The target is a DUF3006 domain-containing protein from Halobacteria, possibly a single domain of it.

Target sequence: MSATYTAVLDRIVDGETAVLLLEEDESVREERTVPVADLPEAGRHEGAVFELEVTEDSILEATYRPDAERERRERMQDRFDDLSERLSDE

Starting nanobody (VHH), numbered sequentially along the chain: EVQLVESGGGLVQPGGSLTLSCAASGFRERPLIMAWYRQAPGKKRELVAGVSLAGETFYMDSVKGRFTISRDNAKNSVYLQMNSLRAEDTAVYYCAAEGSSDPPPLYWGQGTLVTVSS

Folding the sequences together gives this model.
């Protein structure tokens, strides 16, 4: 049985191994590693957002989602603006 | 129990550099946002820089181009590289992390003093 997760590329170790943070409801549920060469070339950077199809033990497919990456960036900017506004009220 | 421990503060001359570090422990899940705030005497605490789990960053205008925030998600640590320091950067710097709960609480460290003076 496979499931779909959103994942963020956290880091690339030794230029060879990508560490992906698998998320559920914006909470990191687990880390998985894959060879960086197995990822789409356009998404081989820290902060890239993927849609992963996974089984218990393996990643079946990784699809790079540049629009989800942009949307996440925009949402985070709003979060930072909110955090800045709350403290400046003092 | 959640803990944020800052280090790296100290006395530095104008134009100098300093690196602040903050290690987070006790979170069930990695913080979505880690940030540095500062508070100078007689002033309000203000957000200096922030970084998300995915690496999105925020900088207040007065530090852009001089400060760089980064995080190491494997260590739950956040760093603030401060370059071209000015007297106006003198403050107690606080590490902060946003929890994963709904609504997300903001956790604070104890603060580390940075003094920029000749």
């Amino acid at each position: 049985m496979s499931a779909t997760y959103t994942a963020v590329l956290d880091r690339i170790v030794d230029g060879e191994t990508a560490v992906l943070l698998l998320e559920e409801d914006e909470s990191v549920r687990e880390e998985r590693t894959v060879p960086v060469a197995d990822l789409p070339e356009a998404g081989r950077h820290e902060g890239a957002v993927f849609e992963l199809e996974v089984t218990e033990d393996s990643i079946l497919e990784a699809t790079y989602r540049p629009d989800a990456e942009r949307e996440r960036r925009e949402r985070m900017q709003d979060r930072f603006d909110d955090l800045s506004e709350r403290l400046s009220d003092e | 129990e959640v803990q944020l421990v800052e280090s790296g503060g100290g006395l530095v001359q104008p134009g100098g550099s300093l690196t602040l570090s903050c290690a987070a422990s006790g979170f069930r899940e990695r913080p979505l946002i880690m940030a540095w705030y500062r508070q100078a005497p007689g002033k309000k605490r203000e957000l200096v820089a922030g970084v998300s789990l995915a690496g999105e960053t925020f900088y207040m205008d007065s530090v852009k181009g001089r400060f760089t925030i980064s995080r190491d998600n494997a260590k739950n640590s956040v760093y603030l590289q401060m370059n071209s320091l000015r007297a106006e950067d003198t403050a107690v710097y606080y590490c902060a992390a946003e929890g994963s709960s709904d609504p997300p609480p903001l956790y604070w460290g104890q603060g580390t003093l940075v003094t920029v003076s000749s």

Every structure and every effect on binding described here is a computational prediction, not a measurement.

The first variant makes four replacements in the starting nanobody, G50I, S52G, L53Y and E98D, and predicted binding is unchanged. In CDR2, I50 packs against target M76 and F80 where glycine only grazed F80, while G52 gives up most of the serine's contact with M76. Y53 keeps the leucine's contacts with target L21 and V28, adds V8, and hydrogen-bonds to E23 and R72. In CDR3, D98 preserves the salt bridge to target R79. Gains and losses may cancel, and the starting design remains the running best.

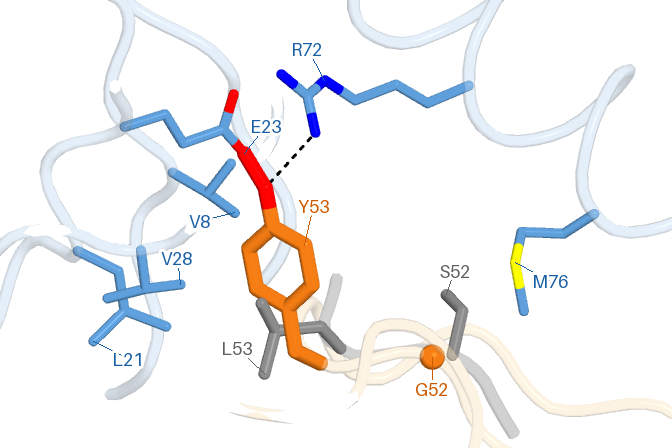
L53Y and S52G near target V8, L21, E23, V28, R72 and M76, with old side chains in gray, new ones in orange and target residues in blue. Throughout, dashed lines are the polar contacts of just the one model drawn; some don't hold up in repeat predictions, and the text doesn't count them.

Pairing R30L in CDR1 with E98A in CDR3 is predicted to weaken binding. Both original residues form salt bridges, binder R30 with target E31 and binder E98 with target R79, and neither nonpolar replacement can do so. The variant cannot be placed reliably on the target, so its contacts are unknown. Losing both charge pairs at once is a possible cause, and neither replacement is kept.

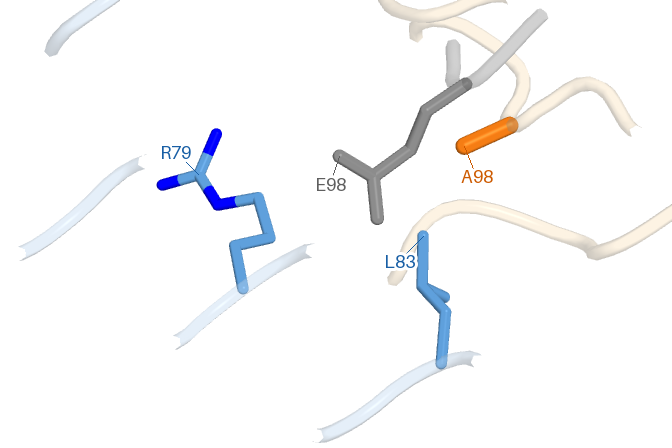
E98A with target R79 and L83.

With L53Y and E98Q together, predicted binding is improved. Binder L53 lay against target L21 and V28. The tyrosine stays on V28 and hydrogen-bonds to the E23 side chain and the E26 backbone, which suggests that a ring with a polar tip suits this partly nonpolar, partly acidic surface. Binder Q98 loses the salt bridge and only brushes target R79 and L83, so that bridge appears dispensable here. The contacts point toward the tyrosine, although this variant does not isolate it. Both replacements enter the running best.

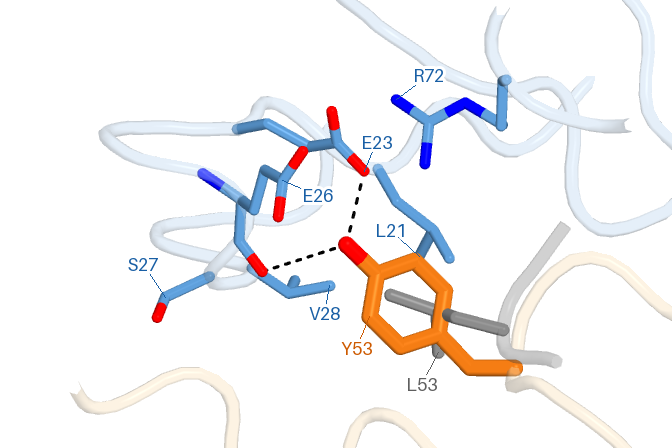
L53Y among target L21, E23, E26, S27, V28 and R72.

A54G, at the next position in CDR2, is expected to help. The alanine made only light contact with target V8, G47 and R72, and the glycine stays just within reach of V8 and G47. Elsewhere, binder I33 comes off target M76. No new contact explains the gain. Removing the methyl group may ease a tight fit, or glycine may allow a backbone shape that suits the loop. The replacement is carried forward.

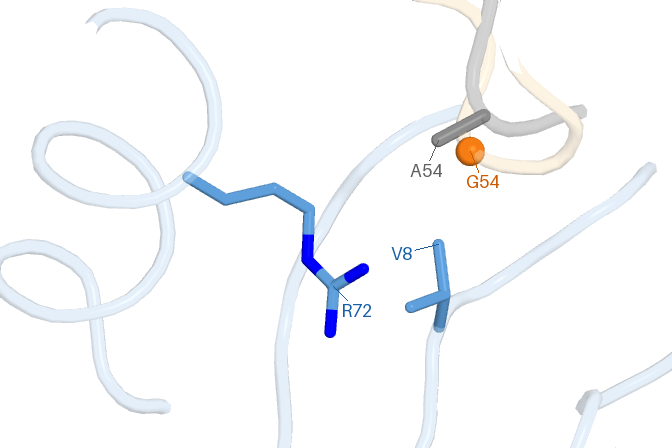
A54G beside target V8 and R72.

G54H is predicted to weaken binding greatly. Where the glycine sat close to target V8 and G47, the histidine variant yields no dependable bound structure. A plausible reading, consistent with glycine outdoing alanine, is that this spot has little room for a side chain or needs glycine's backbone freedom. The running best keeps G54.

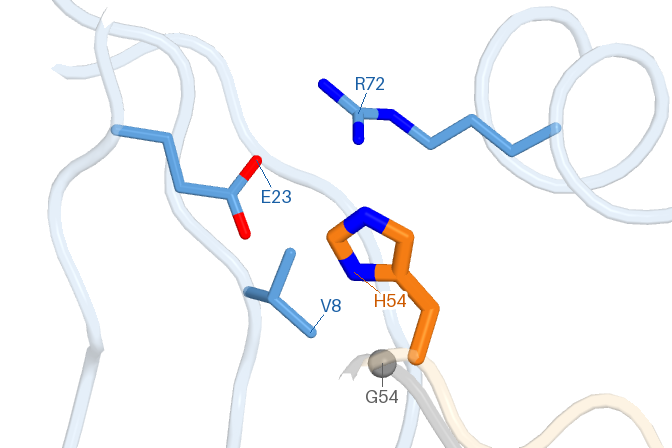
G54H with target V8, E23 and R72.

G55H, one residue further along CDR2, is predicted to strengthen binding greatly. This glycine had no lasting contact with the target. The histidine packs against target D10 and E46 and hydrogen-bonds to both the side chain and the backbone of D10. Imidazole offers a flat surface and hydrogen-bonding nitrogens, a likely match for this acidic patch. In CDR3, Q98 trades a hydrogen bond to target R79 for packing on L83, and S100 loses one to target S27. H55 joins the running best.

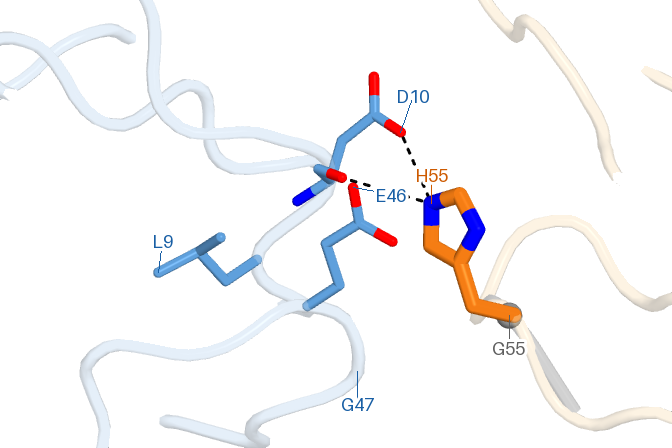
G55H next to target L9, D10, E46 and G47.

Combining V51T with Y53A leaves predicted binding sharply reduced. Binder position 51 only skims target F80, whether it is valine or threonine. At position 53, alanine loses the tyrosine's packing on target E23, E26 and V28 and its hydrogen bonds to E23 and the E26 backbone. Binder I33 and Q98 also come off target L83, and binder E56 off target R72. The missing tyrosine is the likelier cause, though an effect of V51T cannot be excluded. Both replacements are dropped.

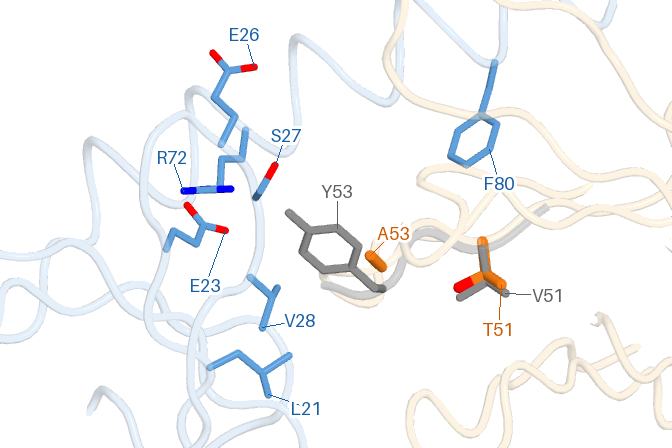
Y53A and V51T with target L21, E23, E26, S27, V28, R72 and F80.

S100P in CDR3 leaves predicted binding unchanged. Proline rests against target E26 just as serine did, and binder Q98 loses its packing on target L83. A stiffer backbone with no hydroxyl seems to make little difference at this position, so the running best retains S100.

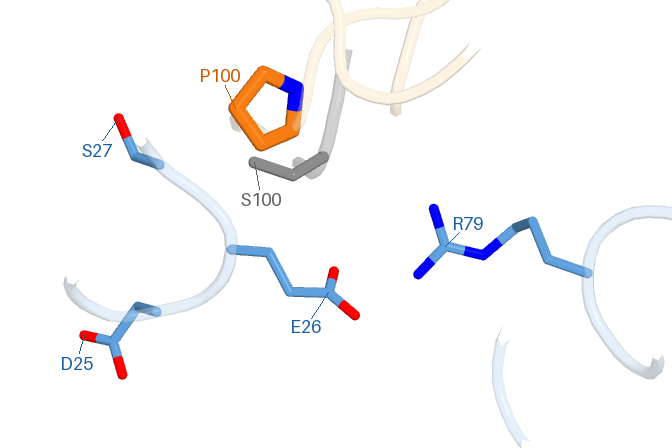
S100P near target D25, E26, S27 and R79.

F58Y in CDR2 is expected neither to help nor to hurt. Either ring packs against F80 in the target's helical region, and the added hydroxyl finds no hydrogen-bond partner on the target. Binder Q98 again slips off target L83. The ring that both residues share probably does the work, and F58 stays.

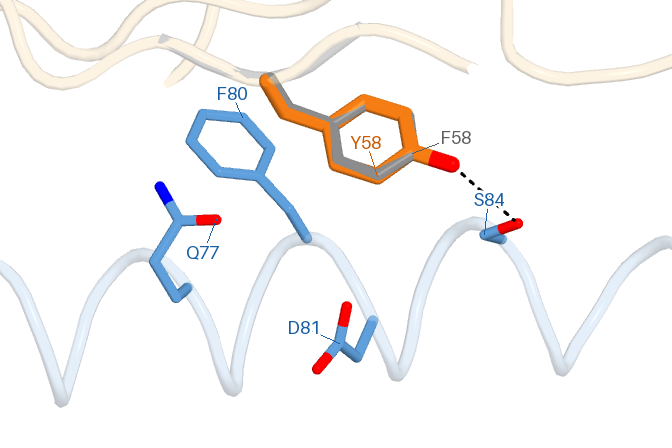
F58Y facing target Q77, F80, D81 and S84.

A variant carrying R30L, T57S, S100P and P105L is predicted to strengthen binding. Binder L30 exchanges the salt bridge with target E31 for glancing contact with the nonpolar L21 and V28. Binder S57 makes a backbone hydrogen bond to target R73, where threonine only grazed Q77 and F80. In CDR3, P100 no longer holds the contact with target E26, and L105 comes just within reach of target R86. Elsewhere, binder L32, L47 and Y53 gain packing on target E26, F80 and S27 respectively, while binder I33 leaves F80.

The gain may reflect a small resettling of the whole interface, and no single replacement can take the credit. R30L is evidently tolerated in this setting, so the earlier loss with R30L and E98A may owe more to the alanine or to the combination. All four replacements pass into the running best.

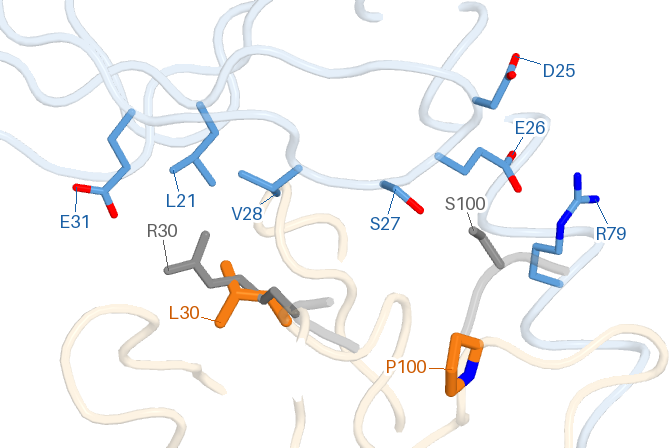
R30L and S100P with target L21, D25, E26, S27, V28, E31 and R79.

I33N in CDR1 together with Y59W in CDR2 is expected to hurt badly. Binder I33 packed against target R79 and L83, whereas the asparagine lies on M76 and F80 and the whole nanobody shifts. Binder W59 loses the faint contact that tyrosine had with target F80. The shifted binder picks up contacts with target V28 and F80, but its E29 loses the hydrogen bond to target S27, and its L32 leaves target E26 and M76. A polar amide probably suits this largely hydrophobic face poorly, though the bulky tryptophan may contribute. The running best stays as it is.

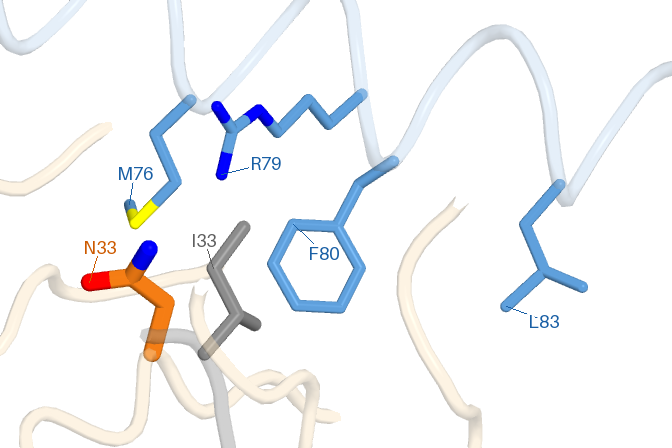
I33N against target M76, R79, F80 and L83.

With H55T, predicted binding is greatly reduced. Threonine still packs on target E46 and also meets G47, but the histidine's packing and hydrogen bonds with target D10 disappear. The short, branched side chain apparently cannot engage D10, and contact with the neighboring loop does not compensate. H55 is retained.

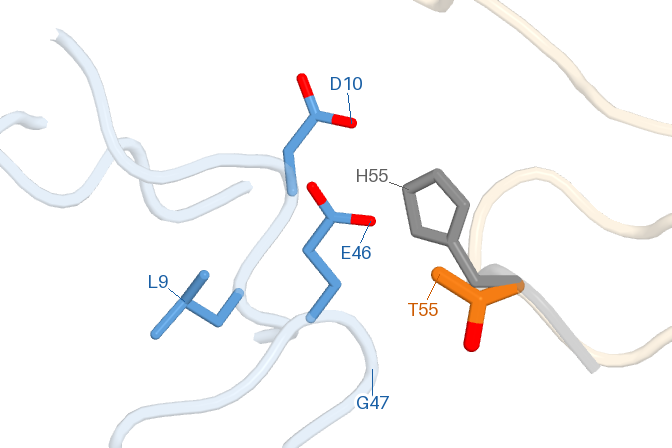
H55T beside target L9, D10, E46 and G47.

Predicted binding is essentially unchanged by S57I. The backbone hydrogen bond to target R73 gives way to marginal contact with Q77 and F80. Binder F58 loses packing on target R73 and M76, and binder L47 on target F80, while binder L30, I33 and Y53 gain it on target V28, F80 and V8 respectively. These shifts may offset one another, and the bond to R73 does not look essential. The running best keeps S57.

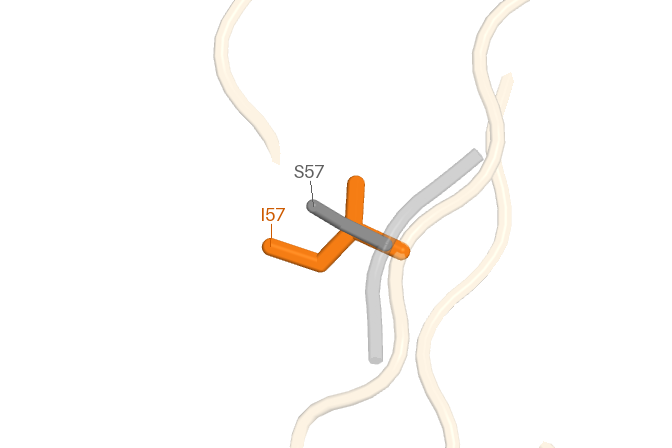
S57I on the binder, with no target residue close enough to be drawn.

G54L is predicted to weaken binding. The leucine packs against target V8, G47, R72 and R73, much more contact than glycine makes. However, neighboring binder Y53 loses its hydrogen bond and packing with target E23 and engages R72 and M76 instead, and binder L32 comes off target E26. Filling this space seems to push the tyrosine out of its preferred place, which shows how extra contact at one position can cost more at the next. Glycine stays, having fared better than alanine, histidine and leucine.

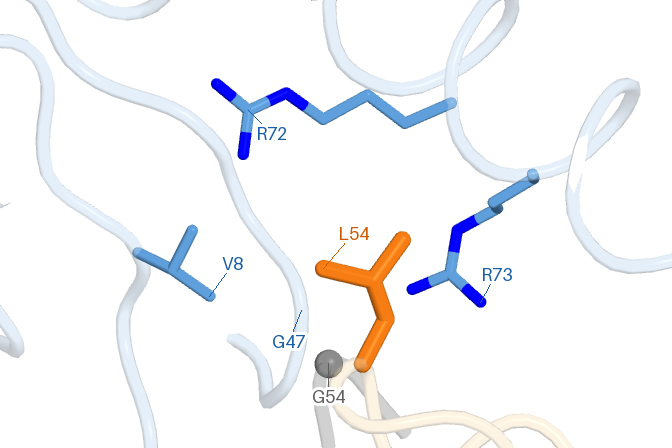
G54L among target V8, G47, R72 and R73.

E29D in CDR1 makes no appreciable difference to predicted binding. The glutamate hydrogen-bonded to target S27, while the shorter aspartate only brushes S27 and V28. That hydrogen bond therefore seems to contribute little. E29 remains in the running best.

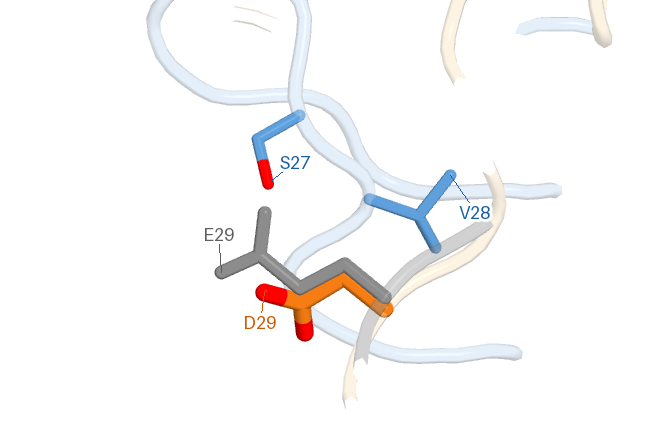
E29D near target S27 and V28.

H55N is expected to hurt severely. Asparagine can donate and accept hydrogen bonds, yet it makes only slight contact with target D10 and E46 and reproduces none of the histidine's bonds to D10. Taken with glycine and threonine, this suggests that polarity alone is insufficient and that the reach and shape of the imidazole ring matter. The histidine is kept.

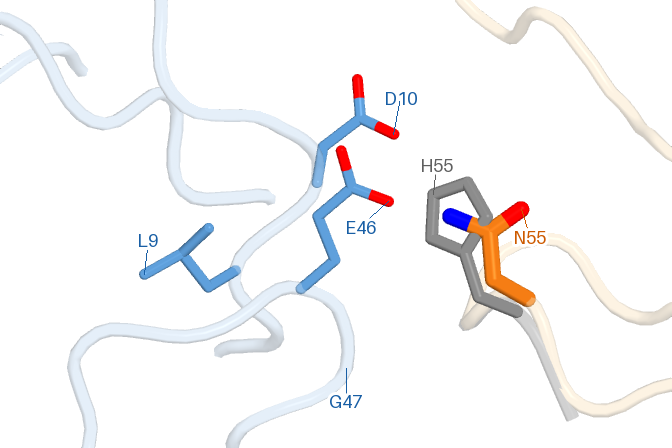
H55N with target L9, D10, E46 and G47.

When E29R is combined with P104W, predicted binding is unchanged. Binder R29 hydrogen-bonds to target S27 as the glutamate did, despite the reversed charge. In CDR3, W104 packs against target R86 in place of the proline's backbone hydrogen bond to it, and binder M60 loses contact with target F80. Both positions appear permissive, unless their effects cancel. Neither replacement is carried forward.

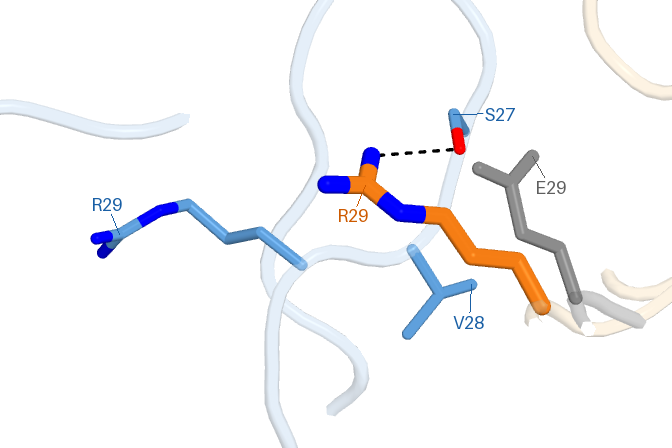
Binder E29R beside the target's S27, V28 and R29.

The best design overall carries R30L, L53Y, A54G, G55H, T57S, E98Q, S100P and P105L. Its predicted binding is greatly improved over the starting nanobody, and its interface is modelled with confidence.

Final sequence: EVQLVESGGGLVQPGGSLTLSCAASGFRELPLIMAWYRQAPGKKRELVAGVSYGHESFYMDSVKGRFTISRDNAKNSVYLQMNSLRAEDTAVYYCAAQGPSDPPLLYWGQGTLVTVSS

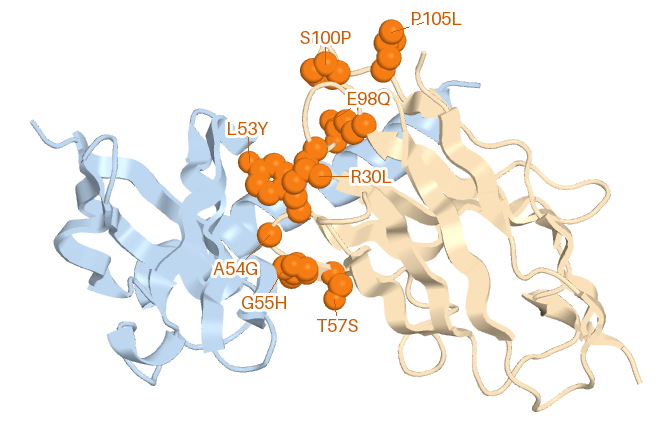
The whole final complex, with the target in pale blue, the binder in pale orange and the side chains that differ from the start as orange spheres.

Against this target, the predictions most clearly favor tyrosine, glycine and histidine at binder positions 53 to 55. Y53 lays its ring against target E23 through V28 and hydrogen-bonds to E23 and the nearby backbone. Position 54 does best with no side chain, and H55 packs on the acidic D10 and E46 of the target while hydrogen-bonding to D10. The models also favor hydrophobic cover for the target's helical face of M76, F80, L83 and L87, supplied by binder L32, I33, F58 and L106 and by framework Y37, L47 and M60, although most of these were never varied. Position 58 accepts phenylalanine or tyrosine.

Binder positions 29, 57, 100 and 104 appear to allow some freedom, and the best design does without the starting salt bridges from positions 30 and 98. The predictions argue against bulk at position 54 and against glycine or a small polar residue at 55. On the less direct evidence of paired replacements, they also disfavor trimming Y53 to alanine, putting a polar residue at 33, and making positions 30 and 98 nonpolar together.